User: Which surface does this minibinder cover on its target, restriction endonuclease subunit R from a Flavobacteriales bacterium?

Target, possibly a single domain: MEIKIKNGKEYIFDIVRKKYVRKQPEEWVRQHMIQYLNREKGYPISLMSIEKEKKINTLKKRCDIVCNDKNGNPLLLVECKAKKIHLTSEVFDQTITYQNKIKAKYILITNGENHYCFEQKKNQVEFLKKIPKYQEIINMKK

Starting binder: MLSLLLSLVLIFFESILGKSGLIYEDAEQDGDKVHVKVRTPDGDPYTFIFSFDQLLAIAEELLKNQ

Folding the sequences together gives this model.
Amino acid sequence: MEIKIKNGKEYIFDIVRKKYVRKQPEEWVRQHMIQYLNREKGYPISLMSIEKEKKINTLKKRCDIVCNDKNGNPLLLVECKAKKIHLTSEVFDQTITYQNKIKAKYILITNGENHYCFEQKKNQVEFLKKIPKYQEIINMKK
Amino acid sequence: MLSLLLSLVLIFFESILGKSGLIYEDAEQDGDKVHVKVRTPDGDPYTFIFSFDQLLAIAEELLKNQ
């Protein structure tokens, strides 16, 4: 993760948006997750989008990172939070809400350390033990 | 087959579902996974699938927050 200082403020280089962004708690989580999803899970940087909520999220909620396939279809929607996340009624409500409003097969809610990833199907949500690798998802579509 | 610990976790899980307006109906184990069947406020059936380890983590969080 590349960091620079400009006018006494810290900035992180966002390799998806190809620009420097202010280093803030949620932004740090987002930038960490971009690197993690690429390096550890194989999601291509060129197929990621940042803050694409306006076109996907009817709940007035941003999707911080969208990982797409080569045809532009959303595969994994990522919500980054600065705070510790617990599996509570709030996360549970969000899974129902996402199921009815968001078309991506996988949703990830994360603070960079704790990950709650789930797979959406018709009238069904499966909570996954780990974030699926990009190649695993693409291989299932073949 | 459900263990006693899993049954206790499901009791706590029913409480969480109630706060979301969901009605717990049944739970079935399929290998290392548990299918928790609920009904939405609109009356539609819905299924949440967890591993046993994920349900244990839920129980631990709930006990800490009481």

Expert: It covers a helical patch around target Phe92 and Ile96 and the neighboring strand, Gln124 to Phe127. The binder's third strand pairs with that strand, while its two helices meet the surrounding surface. All structures and binding outcomes here are predictions from modeled complexes, not measurements.

User: What does I49R do?

Expert: Binder Ile49, in the third strand, rests against target Gln124 and Glu126 and makes backbone hydrogen bonds with Val125 and Phe127. Predicted affinity falls sharply, so the starting design remains the current lead. No reliable pose emerges; losing a beta-branched residue, which favors strands, may undermine the pairing.

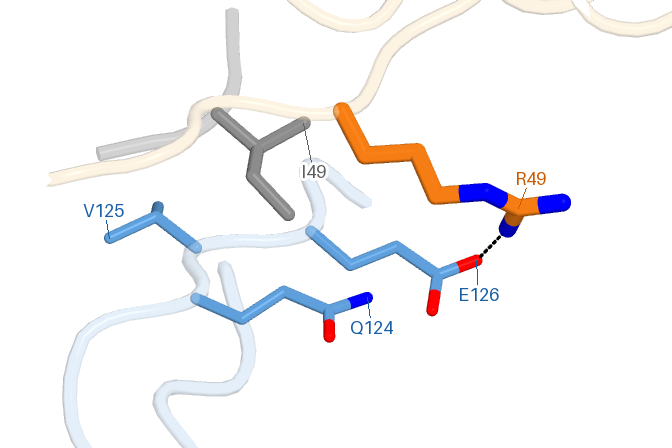
I49R near target Gln124, Val125 and Glu126, with the old side chain gray, the new one orange and target residues blue. Only one of the repeated predictions is pictured each time, with dashes for its possible hydrogen bonds; a bond that most other predictions lack is treated as absent in the text.

User: How about Y46R/T47E, on the same strand?

Expert: Binder Tyr46 contacts target Ile96 and Asn123 through Val125 and hydrogen-bonds to Gln99; binder Thr47 pairs with the Asn123 and Val125 backbone. This variant ranks lower and is dropped. Its placement is uncertain, though charges may suit this stretch poorly.

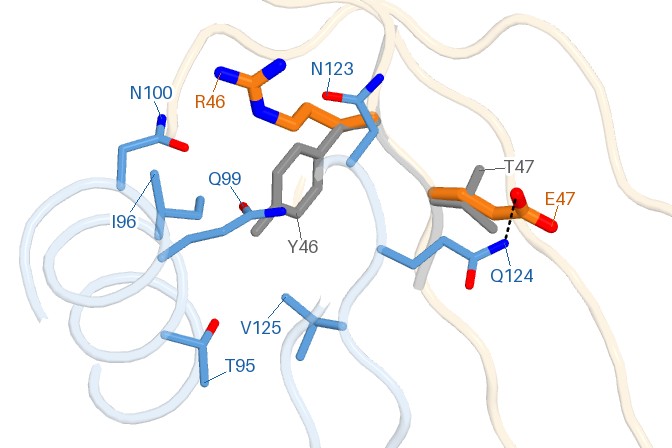
Y46R/T47E beside target Ile96, Gln99, Asn123 and Val125.

User: And F13R/Y46Q?

Expert: This replaces Tyr46 along with first-helix Phe13, which touches target Phe92. The pair is predicted to be neutral and is not kept. Gln46 preserves the hydrogen bond to target Gln99. Arg13 finds no steady partner and binder Leu17 leaves Phe92, but binder Phe12 moves in, perhaps compensating.

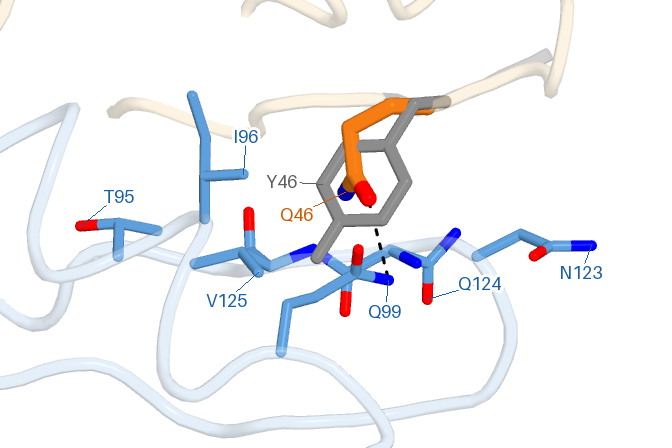
Y46Q with target Ile96, Gln99 and Asn123.

User: What happens with K33E/F48R/Q54M?

Expert: Binder Lys33 forms a salt bridge with target Glu126, Phe48 sits among target Phe92, Ile96 and Val125, and Gln54 hydrogen-bonds to the target backbone at Phe127 and Leu128. Computed binding goes down steeply, and the current lead stays. No dependable complex forms. Repulsion from Glu126 and a charge in a nonpolar pocket are both plausible causes.

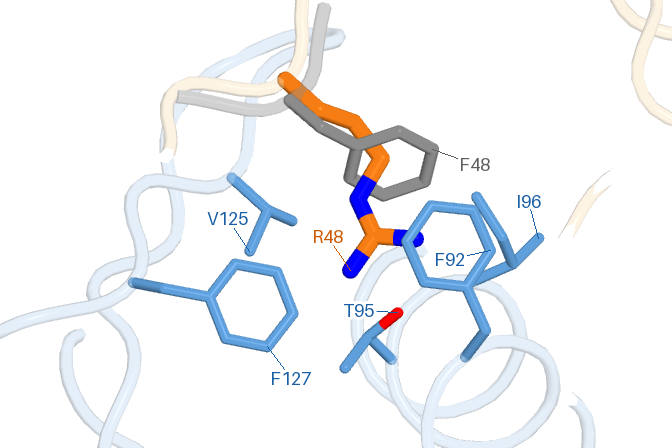
F48R laid onto the earlier design's pose, among target Phe92, Ile96 and Val125.

User: What about S20Y/Y46D/T47L?

Expert: Besides the two strand residues, this alters first-helix Ser20, which hydrogen-bonds to target Asp93. The variant ranks far lower and is discarded. It cannot be placed with confidence, so contacts cannot show which change is responsible.

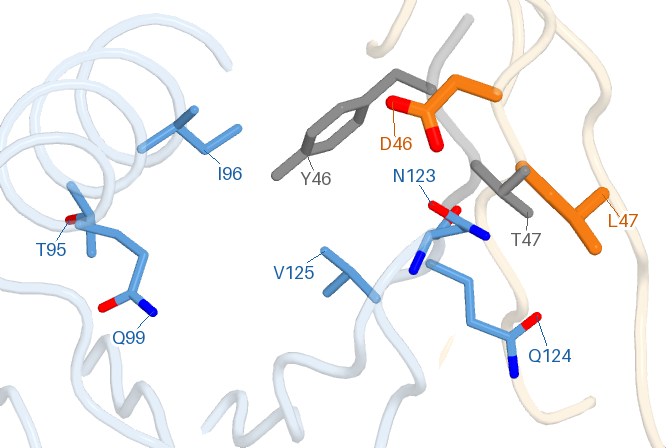
Y46D/T47L near target Gln99, Asn123 and Val125.

User: How does F48Y/Q54I fare?

Expert: Binder Phe48 occupies the pocket by target Phe92, and second-helix Gln54 bonds to the target strand's backbone. Predicted affinity rises, making this the current lead. Tyr48 keeps a ring in the pocket, reaches target Phe127 and hydrogen-bonds to Thr95. Ile54 lies along target Phe127, Leu128 and Lys129. The satisfied hydroxyl, the added nonpolar contact or both may help.

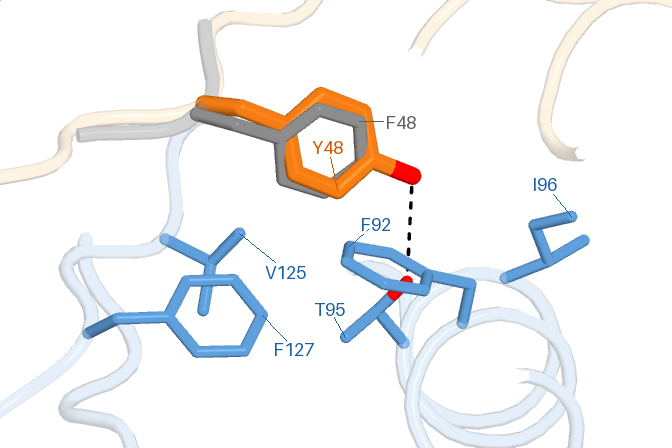
F48Y among target Phe92, Thr95, Val125 and Phe127.

User: What does F50Y/I54V do from there?

Expert: Third-strand Phe50 bridges target Phe92 and Phe127, while binder Ile54 spans Phe127 to Lys129. The variant is expected to be a weaker binder and is set aside. Tyr50 retains only Phe127 and Val54 only Lys129, suggesting that hydrophobic packing suffers.

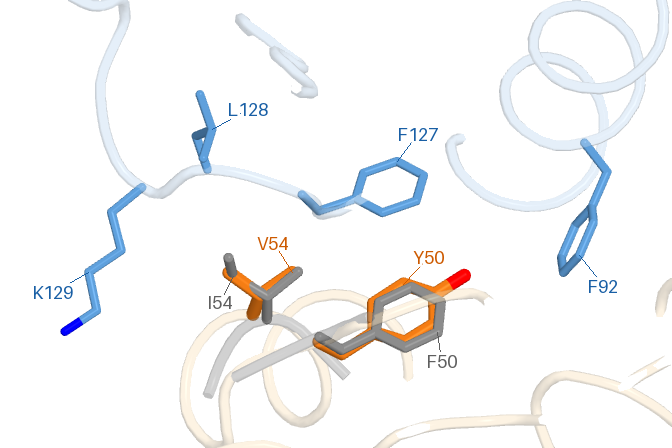
F50Y/I54V against target Phe92, Phe127, Leu128 and Lys129.

User: And E61N?

Expert: In the current lead, second-helix Glu61 only grazes target His86. Computed binding holds level, so glutamate stays. Asn61 brushes target Tyr116, and binder Asn65 loses a hydrogen bond to His86. Trading marginal contacts seems to matter little.

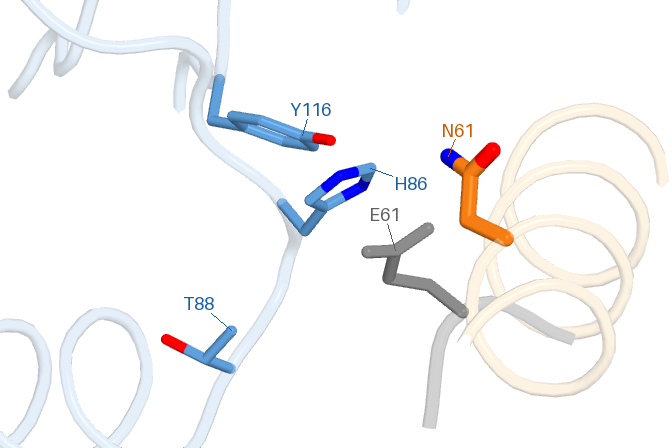
E61N near target His86, Thr88 and Tyr116.

User: What about E61I?

Expert: The same lightly engaged glutamate becomes nonpolar. This ranks about the same and is not adopted. Ile61 merely skims target Tyr116, so the position apparently contributes little in this design.

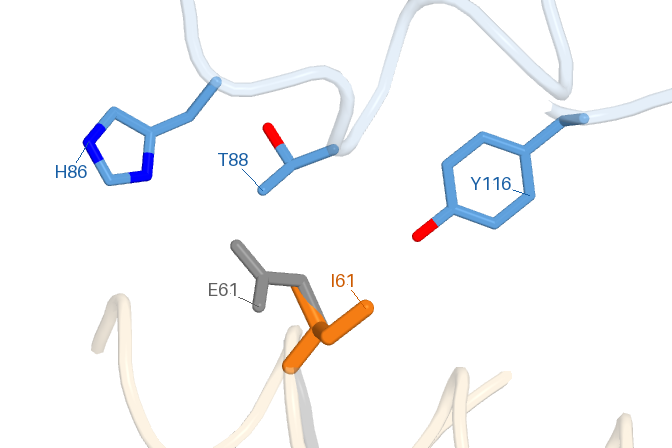
E61I beside target His86, Thr88 and Tyr116.

User: What comes of I58M?

Expert: Binder Ile58, in the second helix, hardly reaches target Thr88 and Phe92. The change is predicted to be beneficial and joins the current lead. Met58 settles against target Thr88, Tyr116 and Phe127, probably because its longer, flexible chain spans the gap. Binder Glu61 now hydrogen-bonds to Thr88 and Tyr116, and binder Ser20 meets Phe92.

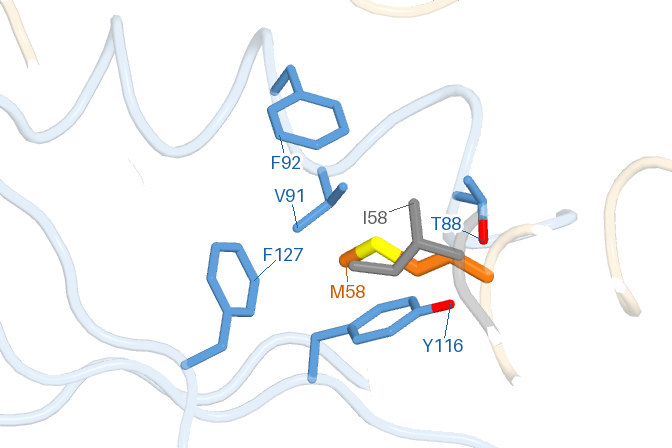
I58M among target Thr88, Phe92, Tyr116 and Phe127.

User: How about T40S/M58L?

Expert: Second-strand Thr40 lightly touches target Gln99, and Met58 holds the contacts just described. Predicted affinity falls, so neither change stays. Ser40 has no lasting contact, and Leu58 only grazes target Thr88, Phe92 and Tyr116. Like isoleucine, leucine may lack the reach, although T40S could contribute.

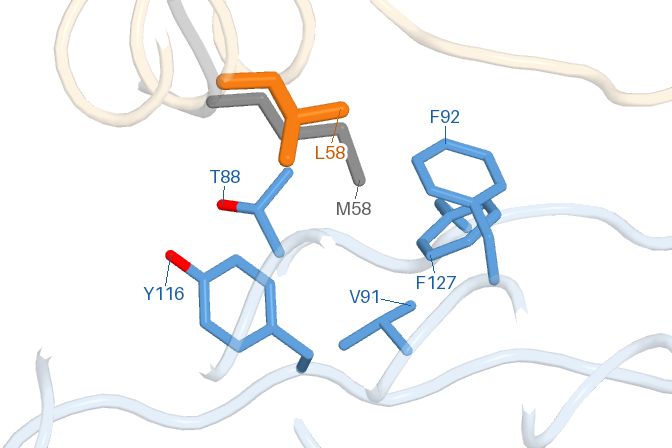
M58L with target Thr88, Phe92, Tyr116 and Phe127.

User: And I49E/E61Y?

Expert: Binder Ile49 pairs with the target strand beside Glu126; binder Glu61 bonds to target Thr88, Tyr116 and the Leu87 backbone. The variant ranks far lower and is dropped. There is no trustworthy pose, but Glu49 might repel Glu126 or, like arginine, weaken the pairing, while Tyr61 might disrupt the hydrogen bonds.

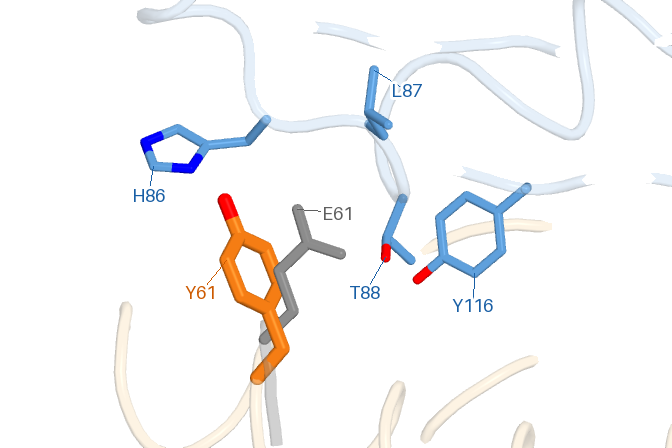
E61Y laid onto the earlier design's pose, near target Leu87, Thr88 and Tyr116.

User: What does Y48F/E61N do?

Expert: Binder Tyr48 hydrogen-bonds to target Thr95, and Glu61 has its network around target Thr88. Computed binding goes down, leaving the current lead in place. Phe48 keeps the packing without the bond, Asn61 just brushes target Tyr116, and binder Met58 loses Thr88 and Phe127. E61N is neutral earlier, which points toward the missing hydroxyl, but Glu61 now has more to lose.

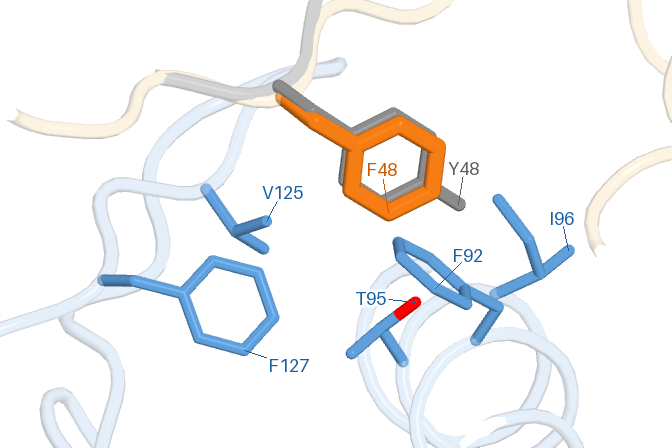
Y48F among target Phe92, Thr95 and Val125.

User: What happens with F13L/L22I?

Expert: Binder Phe13 and loop residue Leu22 both lean on target Phe92, with Leu22 also meeting Ile96. This is expected to be a stronger binder and becomes the current lead. Leu13 keeps Phe92 and Ile22 keeps Ile96. Binder Ile16 gains target Thr88, and binder Thr40 and Pro41 gain Ile96, suggesting a closer overall fit, although binder Asn65 leaves His86.

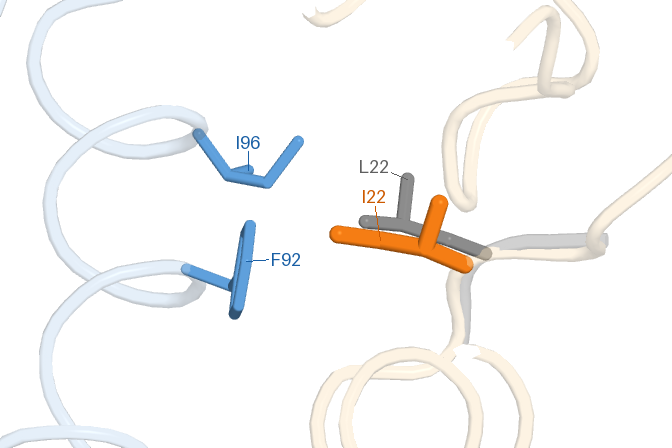
L22I beside target Phe92 and Ile96.

User: And F50D?

Expert: Binder Phe50 lies against target Phe92 and Phe127. The change is predicted to be strongly deleterious and is rejected. Asp50 keeps only Phe127, and binder Asp32 loses its salt bridge to target Lys129. Burying a carboxylate among aromatic rings is probably costly.

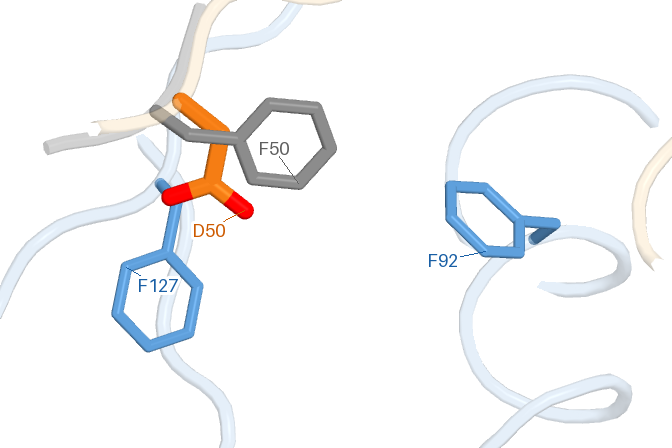
F50D with target Phe92 and Phe127.

User: How does E14D fare?

Expert: First-helix Glu14 has no consistent contact with the target. Predicted affinity is essentially unchanged, and the current lead stands. Asp14 has no partner either, which likely explains the result, even though binder Asn65 regains target His86.

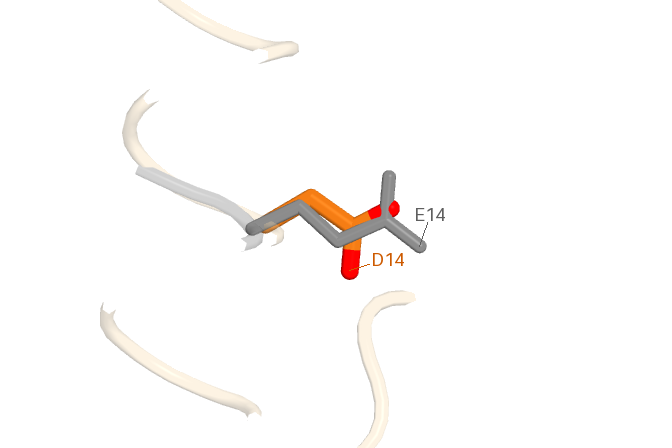
E14D, with no target residue close enough to draw.

User: What about I16F/Y48S?

Expert: First-helix Ile16 contacts target Thr88 and Phe92, while Tyr48 fills the pocket at target Phe92, Thr95 and Val125. Computed binding goes down sharply, so both are retained. In the variant, Phe16 shifts to target Ser89 and Ser48 scarcely reaches Val125. An emptied pocket is a likely cause, though not an isolated one.

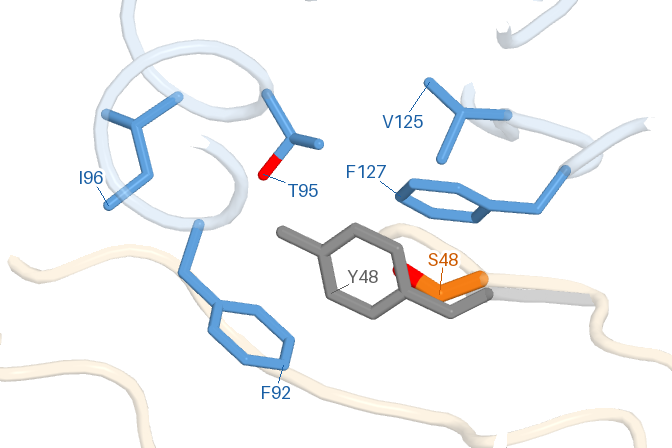
Y48S among target Phe92, Thr95 and Val125.

User: And Y46L/A57R/L62Y?

Expert: Binder Tyr46 lies against target Gln99 and Asn123 through Val125. In the second helix, Ala57 has no steady contact and Leu62 meets target Thr88. The variant ranks higher and becomes the current lead. Leu46 keeps all but Val125, while Arg57 and Tyr62 only graze target Tyr116 and Thr88, respectively. These contacts do not explain the gain; it may come from binder Tyr48, Ile49 and Asn65 engaging target Phe127, Gln124 and His86.

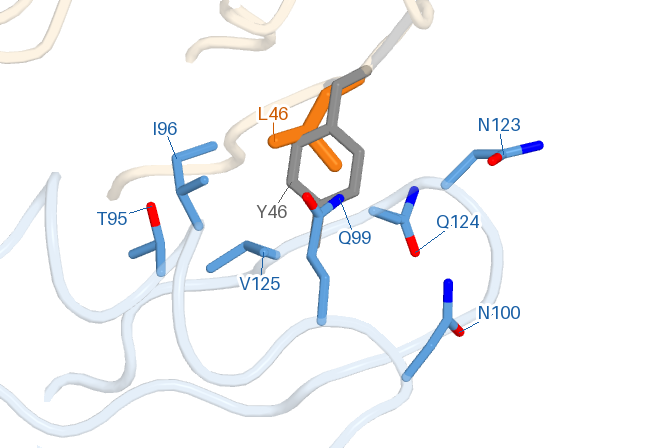
Y46L near target Gln99, Asn123 and Gln124.

User: Which design is best overall?

Expert: The one carrying F13L/L22I/Y46L/F48Y/Q54I/A57R/I58M/L62Y. It ranks far higher than the start, with a confidently predicted interface.

Final binder: MLSLLLSLVLIFLESILGKSGIIYEDAEQDGDKVHVKVRTPDGDPLTYIFSFDILLRMAEEYLKNQ

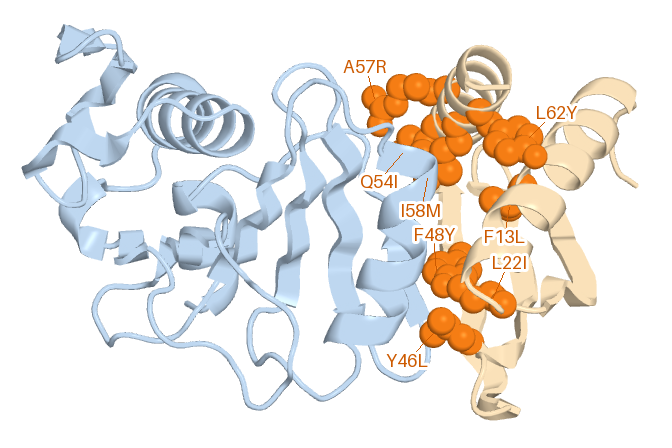
The final complex, with the target pale blue, the binder pale orange and side chains that differ from the start as orange spheres.

User: What does this target want from a binder?

Expert: The predictions favor a binder strand that pairs, through positions 47 and 49, with the target backbone from Asn123 to Phe127, plus hydrophobic cover for target Phe92, Ile96 and Phe127. On that strand they prefer tyrosine at 48, filling the pocket and bonding to target Thr95, isoleucine at 49 and phenylalanine at 50. Position 46 need not be aromatic, since glutamine and leucine both appear in variants that hold or gain rank.

In the second helix, flexible methionine at 58 is the only gain traced to a single change. Isoleucine at 54 and a hydrogen-bonding glutamate at 61 accompany it in the best design, as do aliphatic side chains at 13 and 22 facing the target's helical patch.

The predictions disfavor charges along binder positions 46 to 50, most clearly at 49 and 50, where they are introduced alone. Variants that shrink 48 or 54, or put a branched residue at 58, also rank lower, though most of that evidence comes from combined changes.